# Side-chain replacements in a minibinder for a DNA-binding helix-turn-helix protein

Target, a DNA-binding helix-turn-helix protein: MDNVKFSLAAARVNAGYTQAEVAKMLHKTPQTIVNWENGRSPIDTANFVFLCELYKVPQSFIFVPSKST

Starting minibinder: SEEEEEEEEESEEAMVERIMRRLEKVVKYIPDFDEEMFKLARELAEILAKHKLKDIRVPLLYLLAIAIYYGRGKISKEEAIKAFEKYLEEMAQ

The predicted pose of the binder on its target:
Amino acid sequence: MDNVKFSLAAARVNAGYTQAEVAKMLHKTPQTIVNWENGRSPIDTANFVFLCELYKVPQSFIFVPSKST
Amino acid sequence: SEEEEEEEEESEEAMVERIMRRLEKVVKYIPDFDEEMFKLARELAEILAKHKLKDIRVPLLYLLAIAIYYGRGKISKEEAIKAFEKYLEEMAQ
């Protein structure tokens, strides 16, 4: 099970949120959410923890792609 | 008539359909989710529906993880079903 992880986008859709809705909750732009999800911007630990709580998903289930390179 | 069905609870069939609708949305964000994974996911959804949970978000992600593991050849179908049943039992505690 440790080798199966979901993207932030998958977790968000599973929770029933749009990128715009999540952005509004965090006082960010939708583009910020997009960039976190596609790995163009790193997500900090505080926001990552908040998103996992918001999406009702264990942190261990989520892959954060910001380390590709 | 069917329009008089303002039941207190979802039927098991209705719950399976709700689970599968959400699953179909989520798998769009999971590359390489194939037909064998989908078939097992439906069987697991039937098991999940029997628990009549109001919030399926966490169980659904675990269901998908098991289906992916099965489709990748990491576990058998029997092992997948047993793992999901164990997860649901543990969650109920």

All structures and effects described here come from computation rather than experiment.

## Helices 1 and 3

Relative to the starting design, L61A+A65G+Y69E is computed to be strongly unfavorable. In binder helix 3, L61 originally packs against target F6, N14, V57 and F61, A65 against target V4 and F6, and Y69 against target V4. The replacements remove nonpolar surface and add a charge, and glycine may also loosen the helix. No reliable complex is obtained, so their separate effects are unknown.

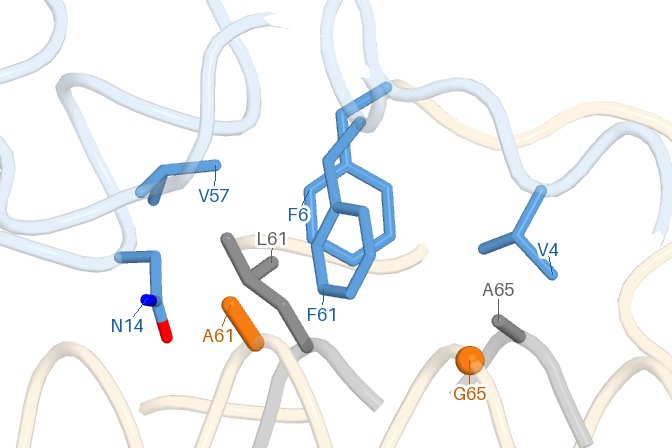
L61A and A65G near target V4, F6, N14, V57 and F61, with old side chains in gray, new ones in orange and target residues in blue. Dashes in these pictures mark polar contacts in a single prediction; the text follows the consensus of the predictions, so the two can differ.

V26N+R57A+Y62D is a far poorer predicted binder. In the starting design, binder V26 rests on target V13 and N14, R57 on target A15 and K56, and Y62 on target F61. The variant cannot be placed with confidence. Polar groups facing hydrophobic partners, together with the loss of a long side chain, may explain this.

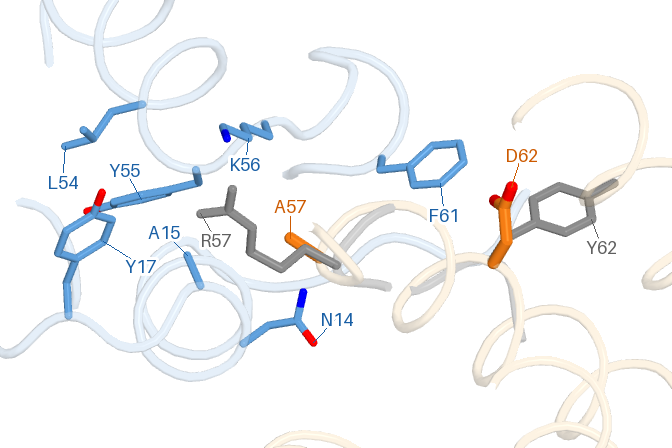
R57A and Y62D with target N14, A15, Y17, L54, Y55, K56 and F61.

K25R+L64H+A83V is expected to bind more weakly than the starting design. Binder position 25 still only grazes target V13, position 83 in helix 4 stays out of steady contact, and histidine at 64 meets target F6 as leucine did. The contacts leave the decline unexplained, although the more polar histidine may suit a phenyl ring less well.

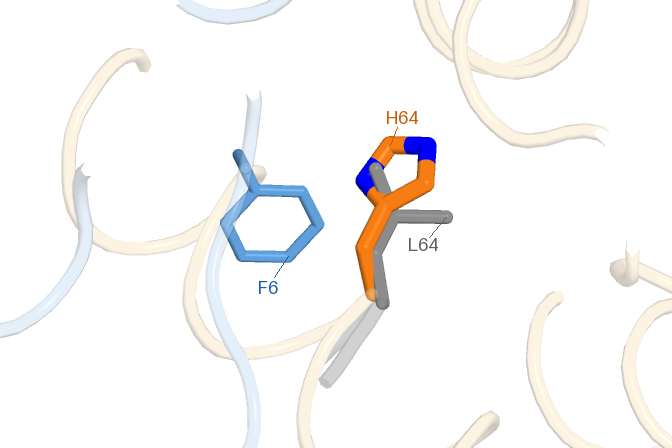
L64H beside target F6.

With R22I+Y29G+R57Q, predicted binding is much weaker. In binder helix 1, R22 originally hydrogen-bonds to the backbone of target N14, and Y29 covers target A9, A10 and V13. Isoleucine has no side-chain donor, and glycine cannot cover that patch. Glutamine at 57 removes a positive charge near target K56, but any benefit is hidden in a variant with no dependable binding arrangement.

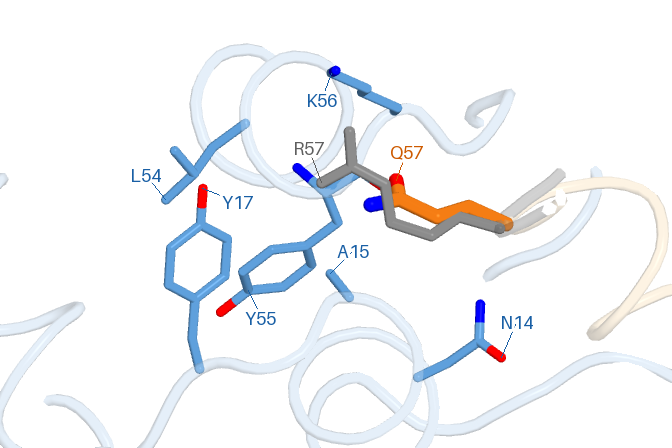
R57Q among target N14, A15, Y17, L54, Y55 and K56.

## The surface around target V4, F6 and F61

I30N+L60F+A83S is computed to be highly unfavorable. Binder I30, in the loop after helix 1, originally leans on target F6, whereas L60 only brushes target N14 and A83 has no steady partner. The variant's position on the target is uncertain. An amide is plausibly a poor substitute for isoleucine against the ring, but the other replacements could also be responsible.

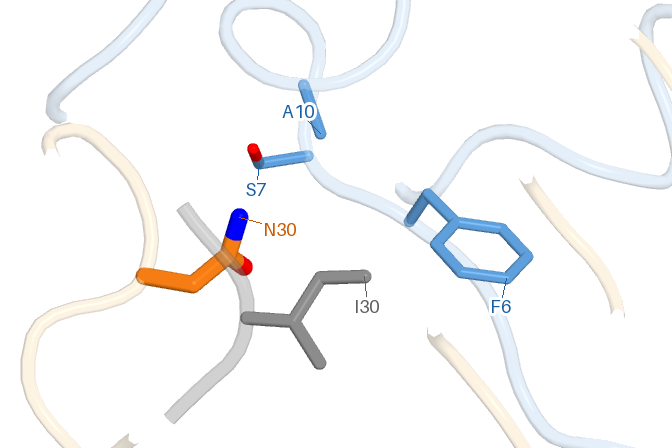
I30N near target F6, S7 and A10.

L60F+Y62F+I68V is also a much poorer predicted binder. Binder position 62, originally against target F61, loses only a hydroxyl, and position 68, against target V4, loses one carbon. Even so, no credible complex emerges. This variant shares L60F with the previous one, which raises the possibility that a ring fits badly at 60 without establishing it.

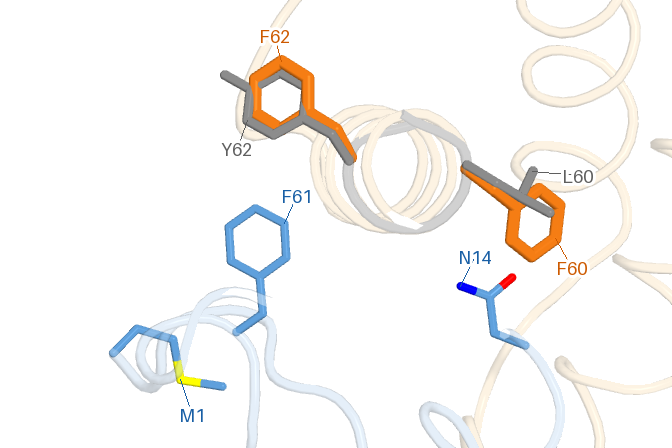
Y62F and L60F with target M1, N14 and F61.

H51Y+Y62M+A65K is expected to be a stronger binder than the starting design. Binder K65 keeps alanine's contacts with target V4 and F6, reaches target F61, and adds a hydrogen bond to the backbone of target V4. Lysine can do both jobs because a long hydrocarbon stem carries its amino group. Binder M62 retains the packing on target F61, and position 51 in helix 2 has no steady contact before or after. The new lysine contacts offer a likely explanation, though their effect is not isolated. All three replacements are carried forward, and this variant becomes the working design.

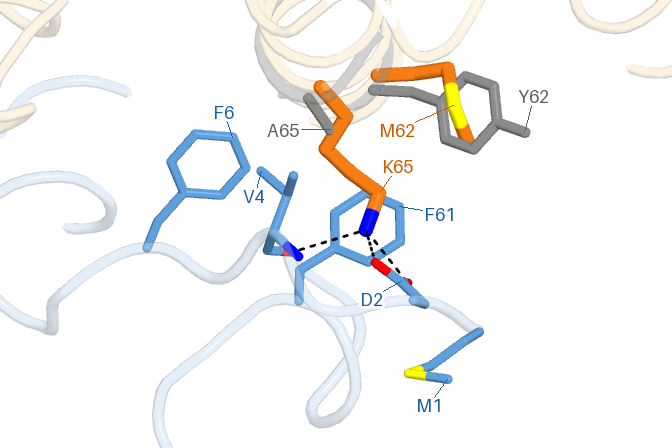
A65K and Y62M with target M1, D2, V4, F6 and F61.

Against the new working design, K25M+L61Q+L64F is computed to be very unfavorable. Binder M25 packs on target V13 more fully than lysine did, and F64 stays on target F6. Glutamine at 61 keeps most of leucine's neighbors and bonds to the backbone of target K56, but gives up target N14. Elsewhere, binder I30 leaves target F6, V58 leaves target P58, which it touches in the working design, and K65 loses its hydrogen bond. The new contacts apparently fail to offset these wider losses.

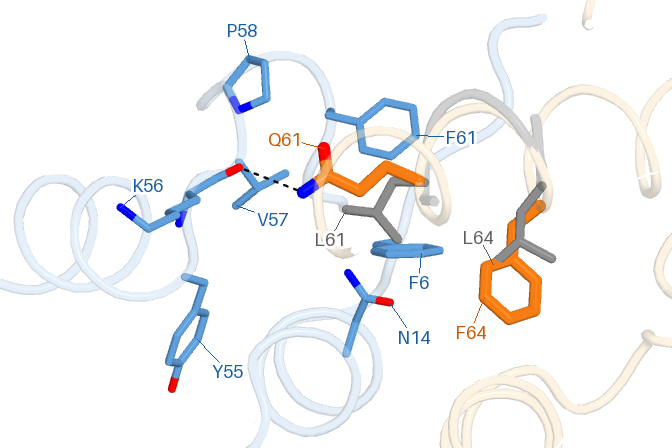
L61Q and L64F with target F6, N14, Y55, K56, V57, P58 and F61.

## Helix 3 between target N14 and P58

R57K+L61Y+K65Y is expected to be a far weaker binder. Binder K57 reproduces arginine's contacts. Y61 keeps leucine's partners, adds target A11, and hydrogen-bonds to target N14 and the backbones of target A11 and Y55. Binder Y65 trades the backbone bond at target V4 for one at target M1 and loses target F61, while binder V58 loses target P58. Despite the added hydrogen bonds, the two rings may fit less well than the flexible chains they replace.

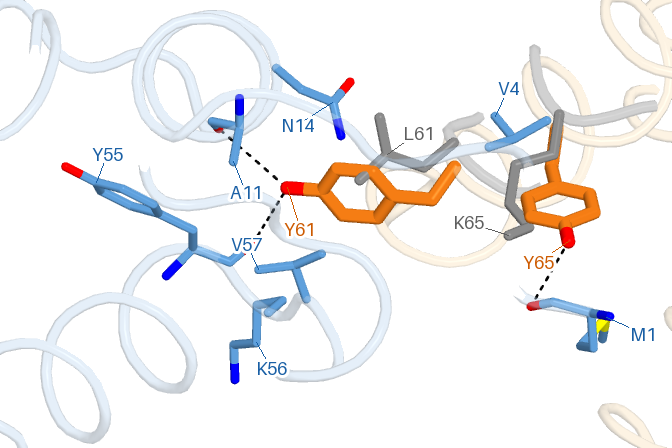
L61Y and K65Y with target M1, V4, A11, N14, Y55, K56 and V57.

The combination I30V+V58Y+K65G makes a much poorer predicted binder. Tyrosine at binder position 58 extends its packing from target P58 to K56 and V57, and binder L60 gains contact with target N14. However, the shorter V30 no longer holds target F6, and G65 loses the hydrogen bond and scarcely reaches target V4 and F6. Stripping the cover from this hydrophobic patch probably outweighs the additions.

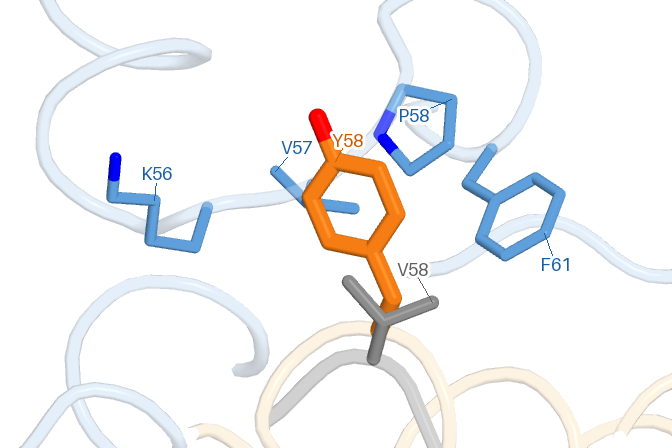
V58Y beside target K56, V57, P58 and F61.

V58A+Y69L+F84Y is computed to be roughly neutral, and the working design is retained. Binder A58 gives up packing on target P58 and only skims target K56 and F61. Leucine at 69 takes over tyrosine's contact with target V4, and position 84 in helix 4 makes no steady contact either way. Unless opposing effects cancel, neither valine at 58 nor a ring at 69 seems essential.

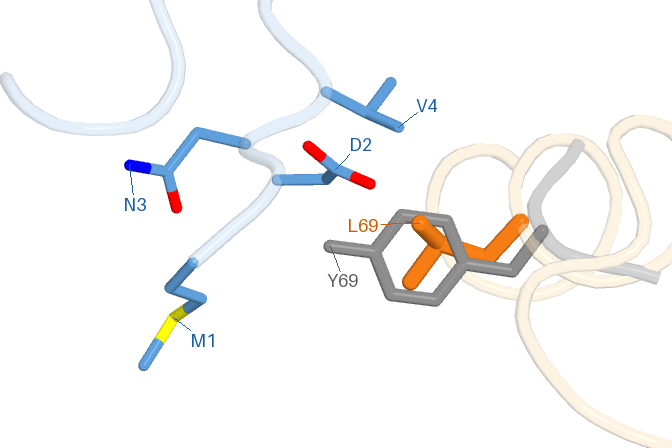
Y69L near target M1, D2, N3 and V4.

R22N+Y29L+L61F is a poorer predicted binder than the working design. Binder N22 still hydrogen-bonds to target N14, but arginine's backbone bond and packing there are gone. L29 covers the same target A9, A10 and V13 as tyrosine. Phenylalanine at binder position 61 adds target A11 to leucine's partners, and binder I68 gains target F6. The reduced contact at 22 or the extra bulk at 61 could account for the decline.

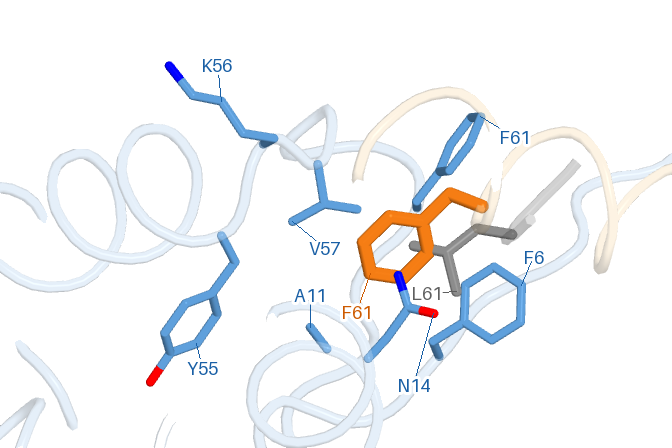
L61F among target F6, A11, N14, Y55, K56, V57 and F61.

For D55F+V58T+L61F, the computed effect is strongly unfavorable. Binder loop position 55 loses its faint contact with target K56, along with a charge complementary to that lysine. Binder T58 keeps target P58 and bonds to the backbone of target K56, while the ring at 61 adds target A10 and A11. Binder R57, I68 and Y69 gain contacts too. These additions do not explain the result, although every variant so far that replaces binder L61 has fared worse.

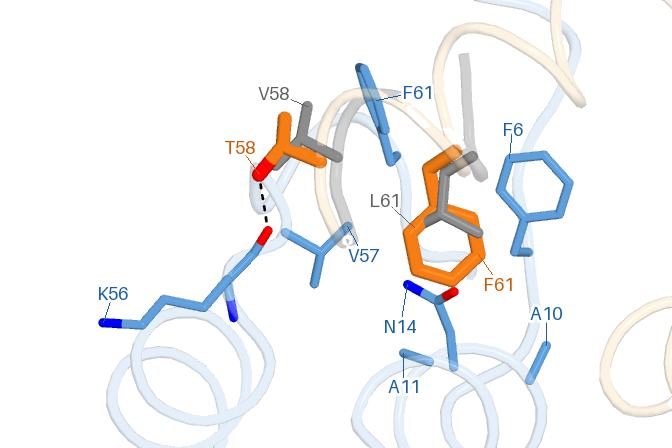
L61F and V58T with target F6, A10, A11, N14, K56, V57 and F61.

## Helix 1 and the edge near target K56

D55N+R57M+Y69F is expected to bind more weakly. Binder N55 remains at the fringe of target K56 but is uncharged. M57 preserves the packing on target A15 and K56 and the hydrogen bond to target N14, which comes from the binder's main chain and so does not require arginine. Binder F69 shifts from target V4 to M1, which binder K65 and I66 now also touch. No clear cause stands out among these changes.

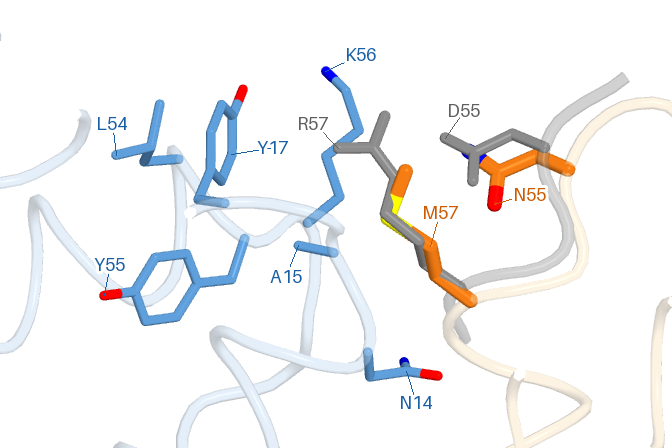
R57M and D55N with target N14, A15, Y17, L54, Y55 and K56.

V26I+D55L+L64V is a far poorer predicted binder. Binder I26 keeps target N14 but loses V13, L55 stays marginal to target K56, and V64 still meets target F6. Binder K65 loses target F61, while R57 gains hydrogen bonds to the backbones of target A15, L54 and Y55. The lost nonpolar packing may matter more than these bonds. As in the two preceding variants, removal of binder D55 could also contribute.

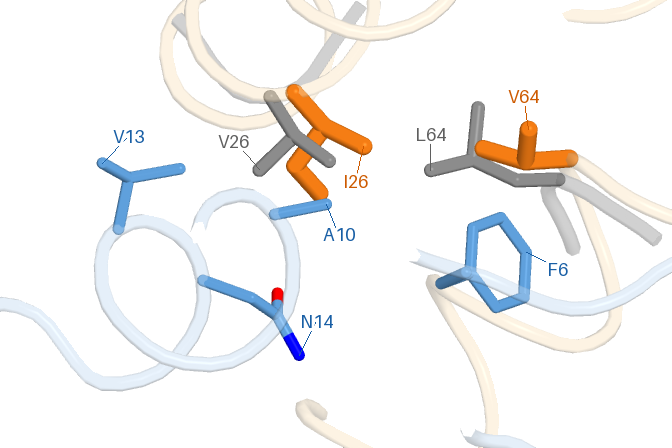
V26I and L64V with target F6, A10, V13 and N14.

Computation finds R22Y+Y29F+L64R highly unfavorable. Binder position 22 loses the arginine that bonds to the backbone of target N14, position 29 keeps a ring but loses its hydroxyl, and position 64 puts a charge where leucine lay against target F6. That charge is a plausible liability, but the complex is too uncertain for new contacts to be assigned.

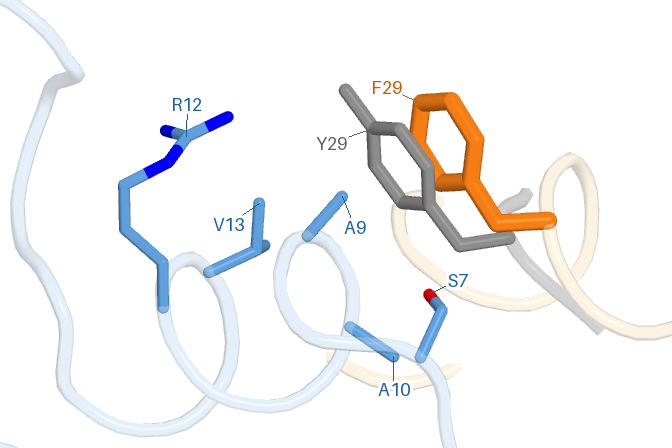
Y29F near target S7, A9, A10, R12 and V13, with the variant laid onto the pose of the earlier design.

K25H+I30V+R57L is expected to be a much weaker binder. Binder H25 grazes target V13 as lysine did, V30 this time stays on target F6, and L57 keeps the main-chain bond to target N14 and the packing on target A15 and K56. With the same partners throughout, the contacts give no explanation for so large a drop.

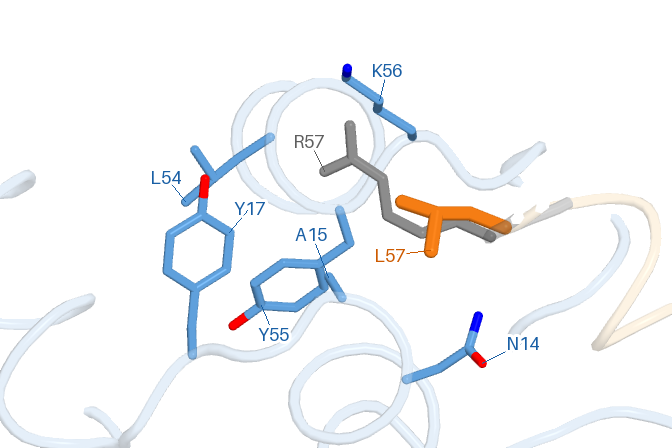
R57L among target N14, A15, Y17, L54, Y55 and K56.

R22I+K25P+V26P is computed to be very unfavorable. Binder I22 loses the hydrogen bond and most of the contact with target N14. Binder P25 packs on target V13, and P26 adds target A10 to valine's partners. Proline lacks the amide hydrogen that a helix uses for its internal bonds, so two in succession probably strain helix 1 regardless of their packing.

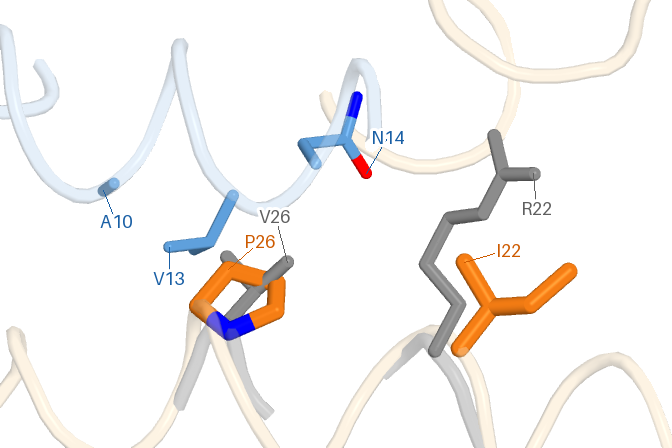
V26P and R22I with target A10, V13 and N14.

E5V+E7W+V58A is a better predicted binder than the working design. Positions 5 and 7, in the binder's acidic N-terminal tail, have no steady target contact before or after. Binder A58 exchanges valine's packing on target P58 for light touches on target K56, V57, P58 and F61, and binder Y69 gains target M1. V58A also appeared in the neutral variant, so it seems tolerated but cannot be credited with the gain, which the contacts do not clearly explain. All three replacements are kept.

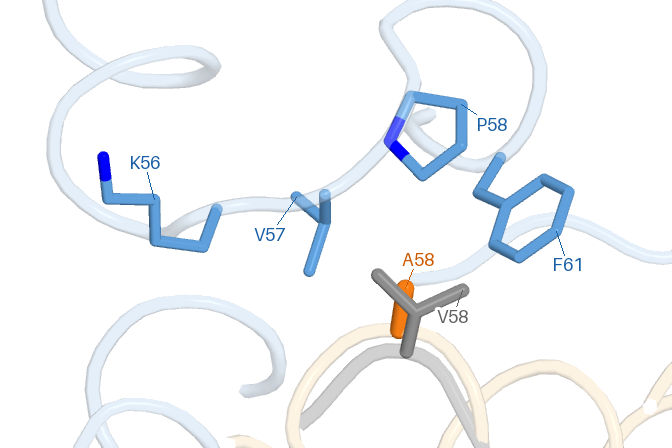
V58A beside target K56, V57, P58 and F61.

## The complete interface

The best design overall carries E5V+E7W+H51Y+V58A+Y62M+A65K. It is expected to be a stronger binder than the starting design, and its interface is modelled with confidence.

Final minibinder: SEEEVEWEEESEEAMVERIMRRLEKVVKYIPDFDEEMFKLARELAEILAKYKLKDIRAPLLMLLKIAIYYGRGKISKEEAIKAFEKYLEEMAQ

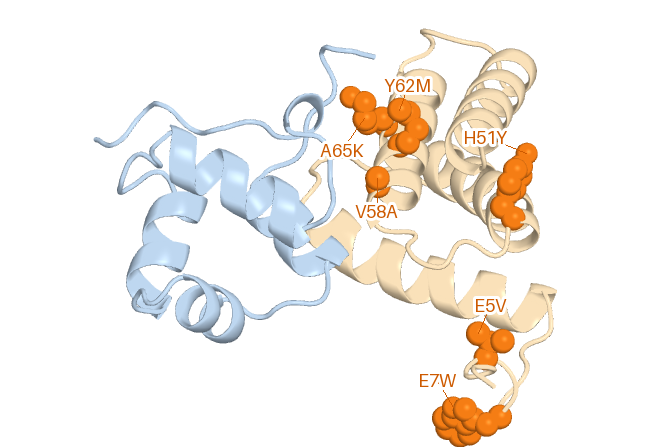
The whole final complex, with the target in pale blue, the binder in pale orange and side chains that differ from the start as orange spheres.

The predictions favor close nonpolar packing over target V4, F6, V57 and F61, bordered by backbone hydrogen bonds. Because replacements were always made in groups, the preferences at single positions remain inferences.

In binder helix 3, the favored set is leucine at 61 in the middle of this patch, methionine at 62 on target F61, leucine at 64 on target F6 and isoleucine at 68 on target V4. Lysine at 65 combines packing with bonds to the backbones of target M1 and V4. Binder I66 and Y69 meet target M1, and I30 adds cover to target F6 from the loop.

Along the target's helix, the predictions favor binder V26 on target V13 and N14, and Y29 across target A9, A10 and V13. Target N14 is held by the side chain of binder R22 and the main chain of binder R57, and every variant replacing either arginine fares worse. The same holds for the marginal binder D55. Position 58 accepts a side chain as small as alanine.

The predictions argue against smaller, polar or aromatic substitutes for binder L61, polar or charged groups at 64, glycine at 29 or 65, phenylalanine at 60 and prolines within helix 1. Extra contacts alone are a poor guide, since several variants gain hydrogen bonds and are still expected to bind much more weakly.